# Side-chain swaps in an antibody against a ribonuclease P protein

The starting design was an antibody Fv modelled against the protein component of ribonuclease P from Candidatus Bipolaricaulota, lying across strands, loops and helices of the target.

Target: MMNMSPTLGRDHRLRRRRDIAPVFQRGQRLEAPLFSFRILRKEEPTPRLLVVAGRRLGGAVTRNRVKRAVREGFRLHKEAFAYLDTVVIPRKEATRLRPGDLSERLVEEFREVSDGQRNPPHERGLPTEEG

Starting design: VH: EVQLVQSGAEVKKPGESLKISCKGSGYDVTKRFLGWVRQMPGKGLEWMGDIFPKDSFIYYSEKFKVQVTISADKSISTAYLQWSSLKASDTAMYYCARGSNRKGSGFDYWGQGTLVTVSS VL: DIVMTQTPLSLSVTPGQPASISCRSSQSVDLEYGFKYLHWYLQKPGQSPQLLIYEGSNRYEGVPDRFSGSGSGTDFTLKISRVEAEDVGVYYCMQSFDSVKTFGQGTKVEIK

Predicted structure:
Amino acid sequence: MMNMSPTLGRDHRLRRRRDIAPVFQRGQRLEAPLFSFRILRKEEPTPRLLVVAGRRLGGAVTRNRVKRAVREGFRLHKEAFAYLDTVVIPRKEATRLRPGDLSERLVEEFREVSDGQRNPPHERGLPTEEG
Amino acid sequence: EVQLVQSGAEVKKPGESLKISCKGSGYDVTKRFLGWVRQMPGKGLEWMGDIFPKDSFIYYSEKFKVQVTISADKSISTAYLQWSSLKASDTAMYYCARGSNRKGSGFDYWGQGTLVTVSS
Amino acid sequence: DIVMTQTPLSLSVTPGQPASISCRSSQSVDLEYGFKYLHWYLQKPGQSPQLLIYEGSNRYEGVPDRFSGSGSGTDFTLKISRVEAEDVGVYYCMQSFDSVKTFGQGTKVEIK
Repeated sequence: MMNMSPTLGRDHRLRRRRDIAPVFQRGQRLEAPLFSFRILRKEEPTPRLLVVAGRRLGGAVTRNRVKRAVREGFRLHKEAFAYLDTVVIPRKEATRLRPGDLSERLVEEFREVSDGQRNPPHERGLPTEEG
Repeated sequence: EVQLVQSGAEVKKPGESLKISCKGSGYDVTKRFLGWVRQMPGKGLEWMGDIFPKDSFIYYSEKFKVQVTISADKSISTAYLQWSSLKASDTAMYYCARGSNRKGSGFDYWGQGTLVTVSS
Repeated sequence: DIVMTQTPLSLSVTPGQPASISCRSSQSVDLEYGFKYLHWYLQKPGQSPQLLIYEGSNRYEGVPDRFSGSGSGTDFTLKISRVEAEDVGVYYCMQSFDSVKTFGQGTKVEIK
């Protein structure tokens, strides 16, 4: 079982172009203070992750540190990402957090913006936005 | 429907303080960035800063960082732009605008604008 | 900050004719997988700006298909295939790369 431990196995990675492209094309875009997300809902419960850590984040050491911290947060809280293919795009400001804080902030921000995208019938009388 | 309603036009003198508002409705205001954009008479658009109302996290333009204060009161779904001491050069139209999800990572809904006139 | 330069700054068009507006950034506003931090707005006379094109080439809901966006890296273009009277106004590109936003100077489109 690829998810028997907190490690991030192949079953939890978005790797193939055919799987990544739909998330950018049809996925819901979610913006938060330190992260931008793209999510695509699917039938399978097993969550998958791609971290897009472009040159704007800094050199390879910085980019890898951020990627590792994001993957750690995802791995420890897979239930928050269930039924989703998720692309995480860290903002430059995220590079200033320690890895543990970055992991916690990722999950906090994701829960906050993704929960608000469901269509609760009467929470505030407000419709949610959908892609 | 999503709406951003701004406070009314202001006529002020140099040295006076001012706080203008932008009230959002039709969406959860605490879950979206809200930006402020200045347009001086006859000029183009200038981004001033963004706020995430849930936790008052703010990105400022370097130009405006020390000139204005951006804030929010999430309990009433309202964001603010504030000057402690106005100058004549602050005469402009000020827009608030919502950061988007699926329909764009730019600003998808804009307030009607607040005209601020500062003259002696 | 990333500087956005629009050309032309003013454009006078016969109704039904095409128009093209260029936006050039001082550094790339692309991200991997074709994501572009470049957006286009129209401000009609006396109105607030409205979103036309987001992320380089995606038309916002309700925007007519005569509007199209293209480009990558530092060079982006907005095209109007057939200009109509309702298209009069000032067009702005905006970059949102790296949490800081900057607008181009604007391109005024008029009907002759």

Numbering runs sequentially along each chain. Heavy F33, F52 and F57 gathered around target P33, while light L31, Y33 and F35 covered a nonpolar patch that included target F24 and V52. Light E55 formed salt bridges with target R29 and R38. All structures and outcomes here were computed, and none was measured.

(1) The first design swapped S to R at light position 28, where serine had no lasting contact with the target. It ranked lower than the start, which remained the reference, meaning the best design so far. The complex could not be modelled with confidence, leaving the cause unclear.

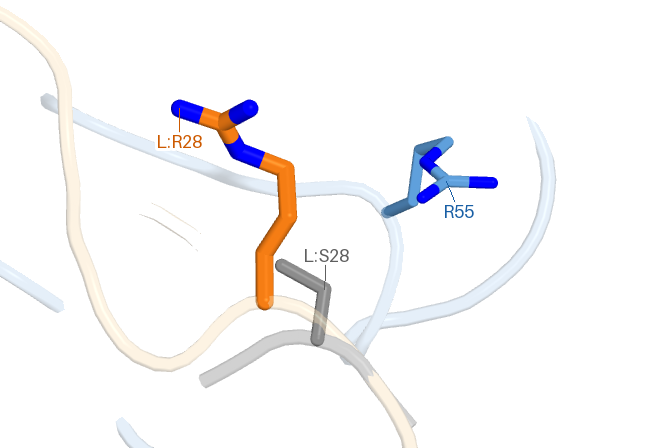
S to R at light position 28 is shown with target R55, with the old side chain gray, the new one orange and the target blue. The close-ups each come from a single predicted structure, whose polar contacts are dashed; only those that persist from model to model count as bonds in the text.

(2) F to I at heavy position 52 replaced a ring that rested on target P33 and V113. Computed binding went down. No reliable pose emerged, but the smaller, branched isoleucine may have covered the proline less well than a flat ring.

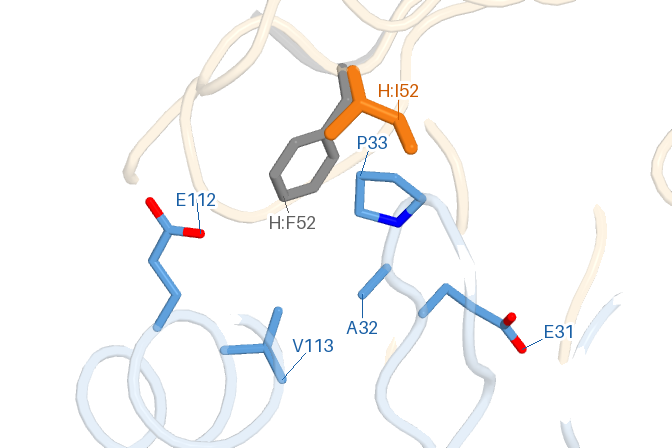
F to I at heavy position 52 is overlaid on the earlier pose, with target E31, A32, P33, E112 and V113.

(3) R to N at heavy position 102 replaced an arginine that hydrogen-bonded to the backbone of target R26. This design was a far better predicted binder and became the reference. Asparagine only grazed target Q28 and R29, but heavy N101 gained a hydrogen bond to the backbone of target E31. A short, neutral side chain perhaps suited this arginine-rich stretch better than another positive charge.

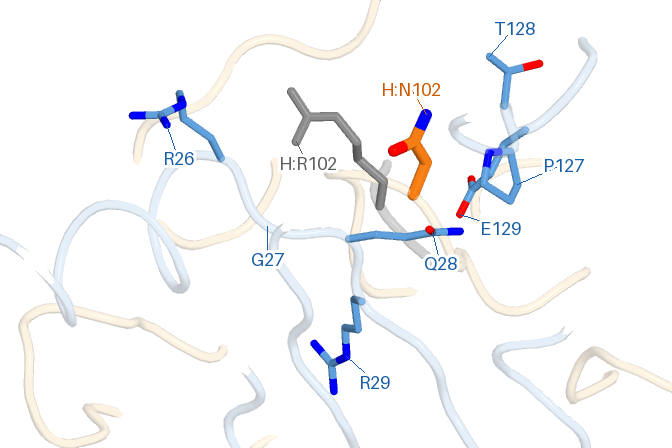
R to N at heavy position 102 is shown with target R26, Q28, R29 and E129.

(4) D to E at light position 30 lengthened an acidic residue with no regular partner on the target. The ranking was about the same, and the swap was not kept. Glutamate found no partner either, which probably explained the tolerance, although light D98 gained contact with target K92.

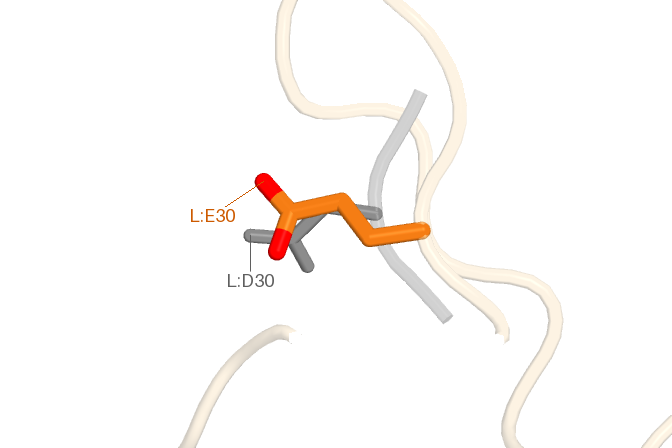
D to E at light position 30 is shown, with no target residue close enough to draw.

(5) D to S at heavy position 55 replaced an aspartate that formed a salt bridge with target R105. Computed binding went up, making this the reference. Serine just brushed target P33, heavy F52 gained contact with target V113, and heavy N101 lost hydrogen bonds to the backbone of target R29 and E31. Closer nonpolar packing may have outweighed the lost polar bonds.

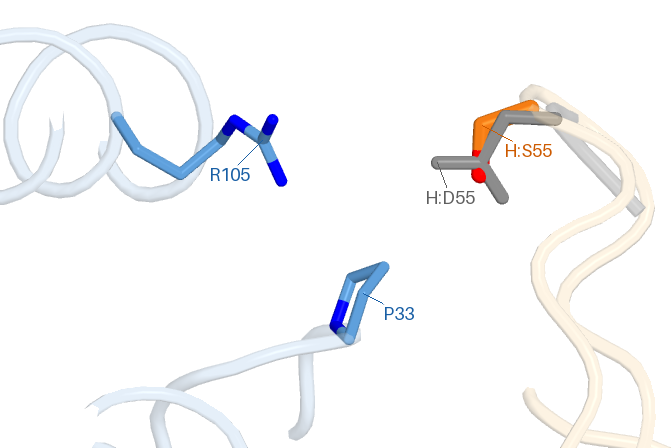
D to S at heavy position 55 is shown with target P33 and R105.

(6) F to K at heavy position 57 exchanged a ring lying against target P33 and L34 for a flexible, charged chain. The design ranked far lower. Lysine reached only P33, and heavy F33 lost target A32 and P33, while heavy F52 traded target V113 for A32. The original ring seemed to support the whole aromatic cluster.

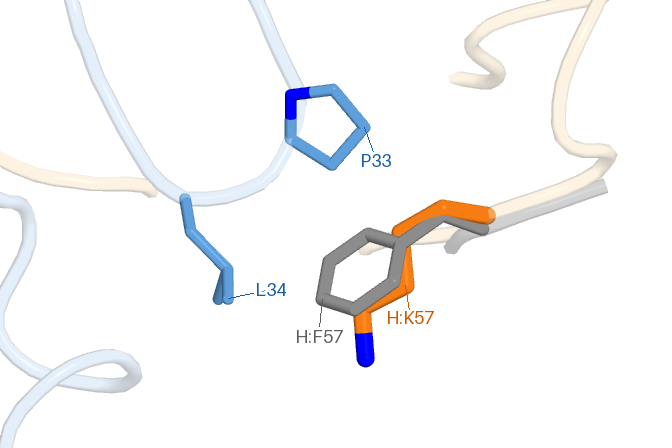
F to K at heavy position 57 is shown with target P33 and L34.

(7) Two swaps came together, P to L at heavy position 53 and K to A at heavy position 103. Neither old residue consistently touched the target. The pair was superior by the score, and both entered the reference. The new residues also lacked steady contacts, so the interface did not explain the gain, and neither swap could be credited alone.

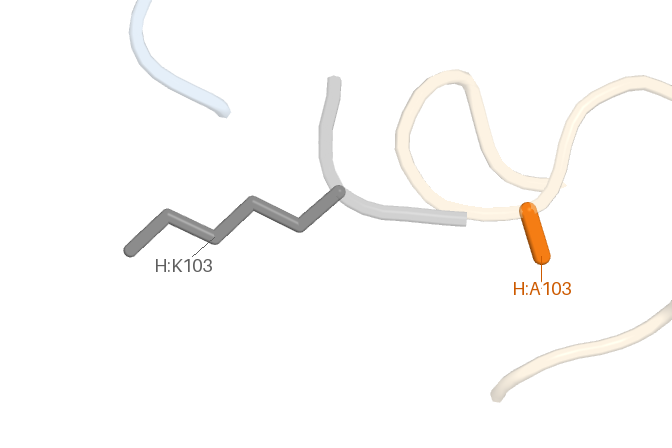
K to A at heavy position 103 is shown with the old binder overlaid on the new pose and no target residue in range.

(8) G to H at heavy position 104 added a side chain where glycine lightly touched target R29 and E31. Computed binding went down sharply. Histidine kept only a faint contact with R29. The loop may have needed glycine's small size or backbone freedom.

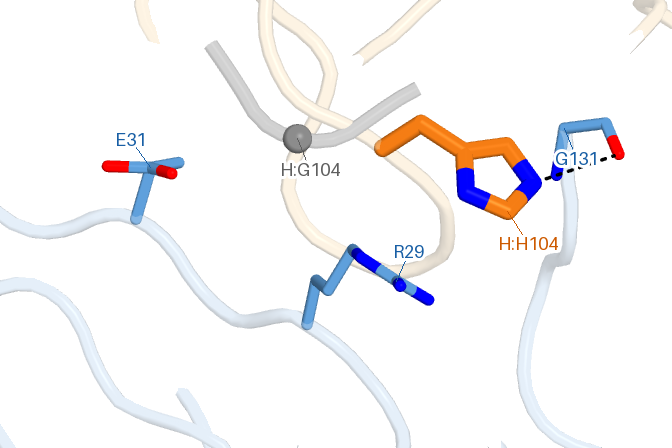
G to H at heavy position 104 is shown with target R29, E31 and G131.

(9) F to R at heavy position 52 accompanied S to D at light position 99. Phenylalanine had covered target P33 and V113, and serine had hydrogen-bonded to target R91. The result was a far poorer predicted binder, with no dependable pose. Losing the ring plausibly contributed, as with isoleucine earlier, but the two effects could not be separated.

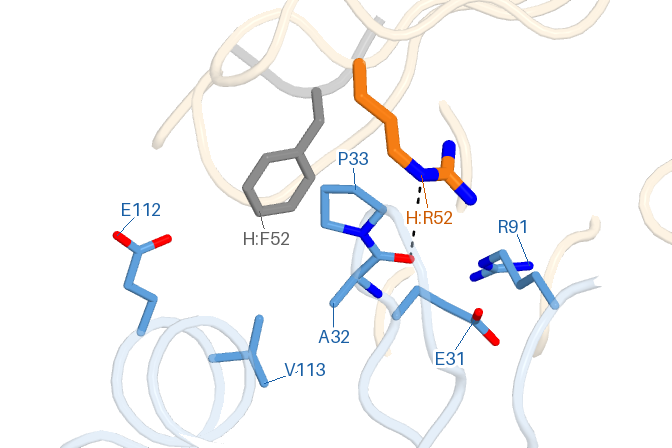
F to R at heavy position 52 is shown with target residues including P33, R91 and V113.

(10) R to H at heavy position 32 was paired with G to A at heavy position 106. Arginine had formed a salt bridge with target E129, whereas glycine had no stable contact. Computed binding barely moved, and the reference stood. Histidine lay against target G131 and hydrogen-bonded to its backbone, while heavy K31, F33 and N101 lost contacts with target D115, E31 and R29, respectively. Gains and losses may have cancelled.

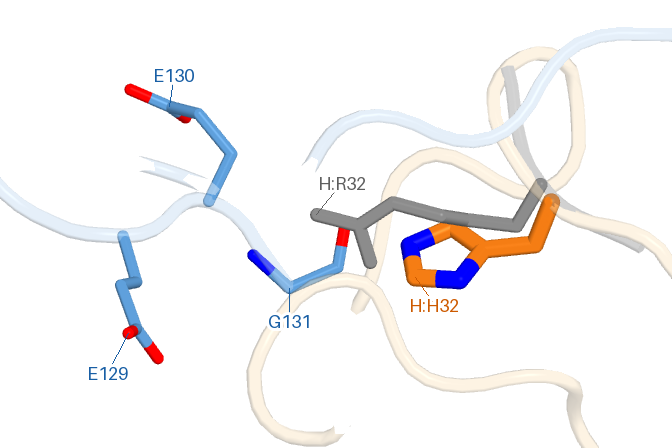
R to H at heavy position 32 is shown with target E129, E130 and G131.

(11) F to W at heavy position 33 came with F to L at heavy position 57. The former ring had touched target E31, A32 and P33, and the latter P33 and L34. The design was far inferior by the score and could not be placed confidently. Both replacements were hydrophobic, suggesting that shape also mattered, though either could have caused the drop.

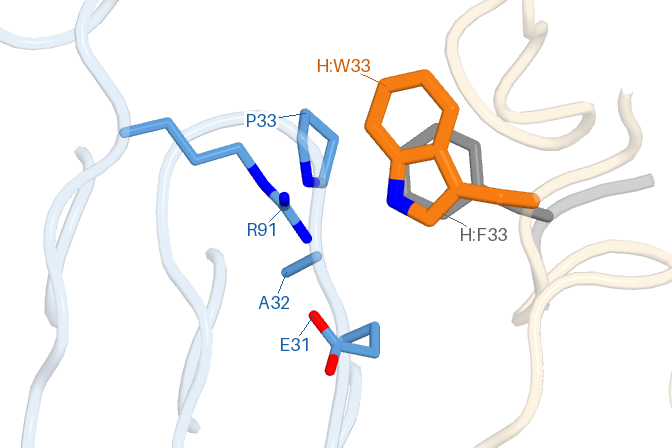
F to W at heavy position 33 is shown with target E31, A32, P33 and R91.

(12) F to Y at heavy position 57 added a hydroxyl to the ring on target P33 and L34. The design ranked about level and was not adopted. Tyrosine held both contacts, although light F35 lost target F24. Set beside the lysine result, this suggested that the aromatic ring was the useful feature.

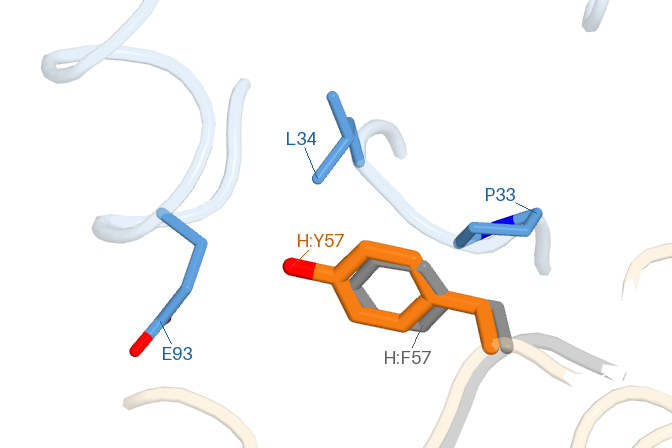
F to Y at heavy position 57 is shown with target P33, L34 and E93.

(13) S to Y at heavy position 100 enlarged a residue with no persistent target contact. The swap was expected to hurt greatly. Tyrosine only skimmed target E31, so contacts offered little explanation, though its bulk may have disturbed the loop.

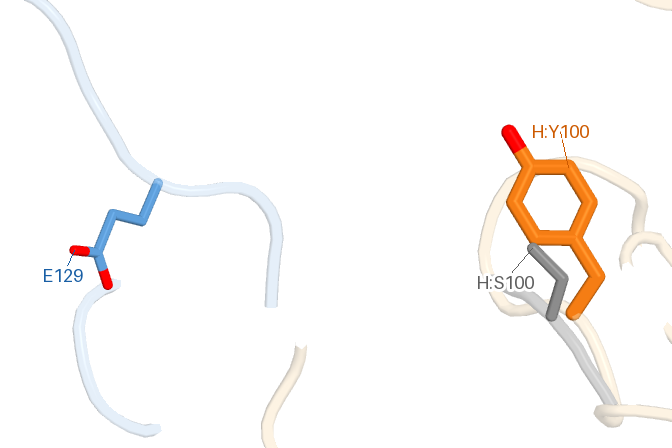
S to Y at heavy position 100 is shown with target E129.

(14) G to W at heavy position 104 was combined with Y to Q at light position 33. Glycine had grazed target R29 and E31, while tyrosine had nestled among target I20, F24, L50 and V52. The design ranked far lower, and its pose was uncertain. Crowding at position 104 would fit the histidine result, and polar glutamine would suit a nonpolar patch poorly, but neither cause was isolated.

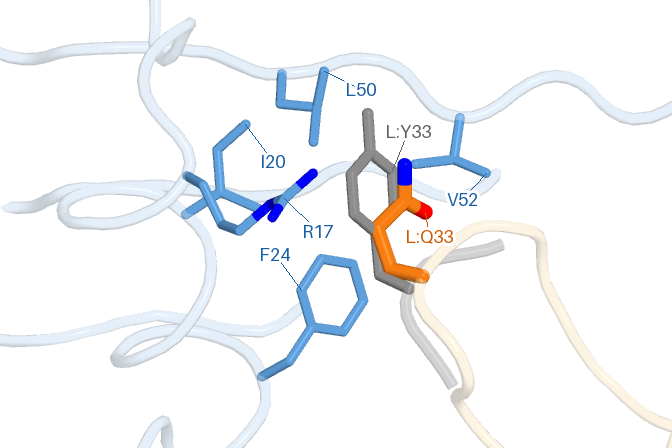
Y to Q at light position 33 is shown with target R17, I20, F24, L50 and V52.

(15) N to Q at heavy position 101 extended an amide that leaned on target R29 and L30. Computed binding was essentially unchanged, and the reference kept asparagine. Glutamine retained only the L30 contact, its similar chemistry apparently sufficing.

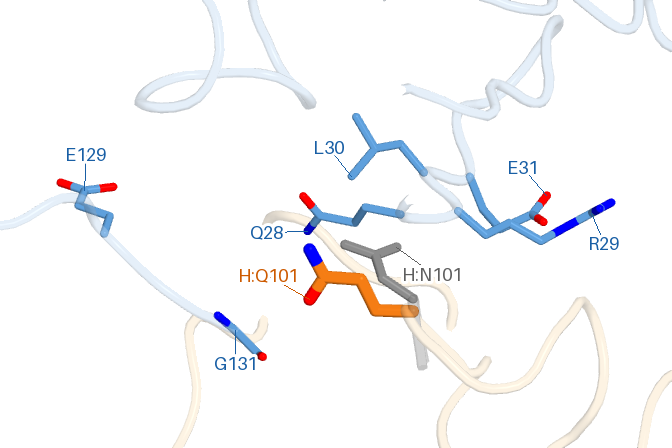
N to Q at heavy position 101 is shown with target residues including Q28, R29, L30 and E31.

(16) F to G at heavy position 33 was joined by S to H at light position 99. The ring had spanned target E31, A32 and P33, and serine had hydrogen-bonded to target R91. Computed binding went down steeply. In a shifted pose, glycine held no steady contact and histidine scarcely reached target R29. Heavy K31, F57 and N101 lost target D115, L34 and R29, respectively. Either swap may have removed an anchor.

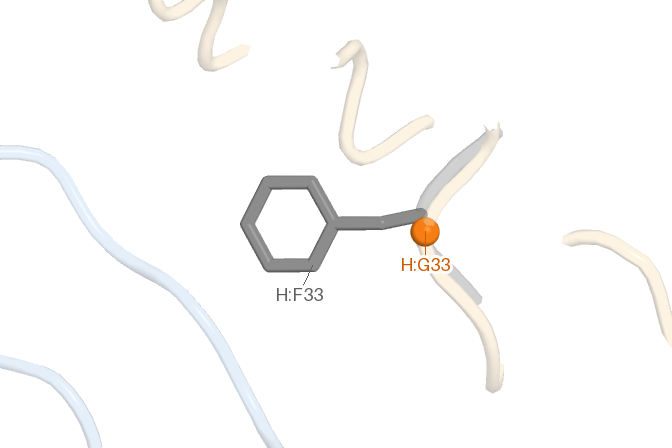
F to G at heavy position 33 is shown with the old binder overlaid on the new pose and no target residue in range.

(17) G to K at heavy position 99 added a positive charge where glycine had no settled contact. This design was a poorer predicted binder. Lysine sat near target R91, suggesting repulsion between like charges. Light S99 gained a hydrogen bond to target E93, but light L31 lost target I89.

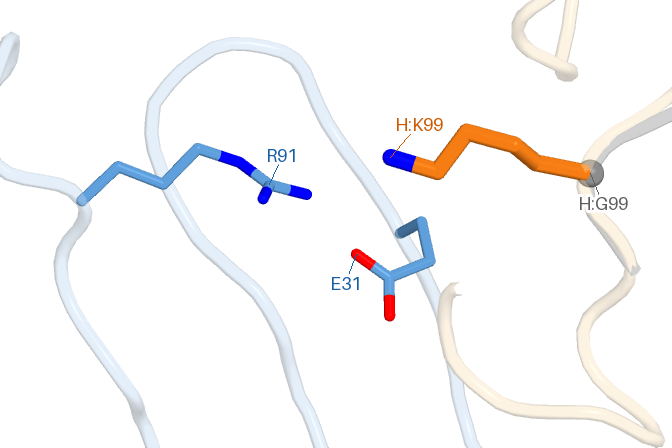
G to K at heavy position 99 is shown with target E31 and R91.

The best overall was design 7, which ranked far higher than the start and had a confidently predicted interface. Its swaps were all in the heavy chain: P to L at position 53, D to S at 55, R to N at 102 and K to A at 103.

Final design: VH: EVQLVQSGAEVKKPGESLKISCKGSGYDVTKRFLGWVRQMPGKGLEWMGDIFLKSSFIYYSEKFKVQVTISADKSISTAYLQWSSLKASDTAMYYCARGSNNAGSGFDYWGQGTLVTVSS VL: DIVMTQTPLSLSVTPGQPASISCRSSQSVDLEYGFKYLHWYLQKPGQSPQLLIYEGSNRYEGVPDRFSGSGSGTDFTLKISRVEAEDVGVYYCMQSFDSVKTFGQGTKVEIK

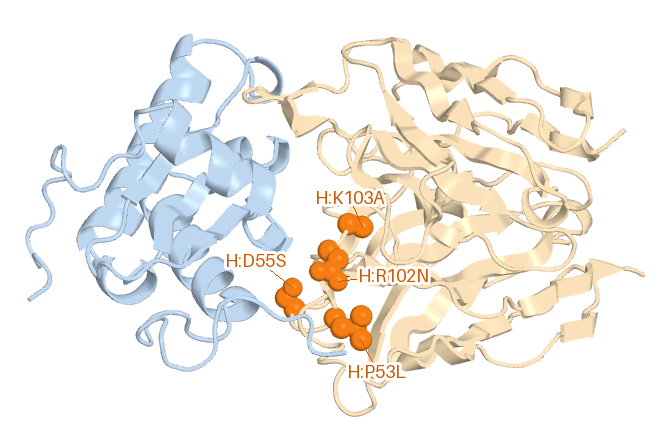
The final complex is shown with the target pale blue, the binder pale orange and side chains that differ from the start as orange spheres.

The predictions favored an aromatic cluster around target P33, with phenylalanine at heavy 33 and 52 and phenylalanine or tyrosine at heavy 57, although heavy 33 was changed only in pairs. Light L31, Y33 and F35 covered the nonpolar patch around target F24 and V52, light E55 paired with target R29 and R38, and heavy Y59 and light S99 met target R91. None of these was tested alone. Short, neutral residues were preferred at heavy 55 and 102, small ones at heavy 99, 100 and 104, and either amide served at heavy 101. The predictions argued against removing rings from the cluster, adding bulk at those small loop positions, or placing positive charge beside target arginines.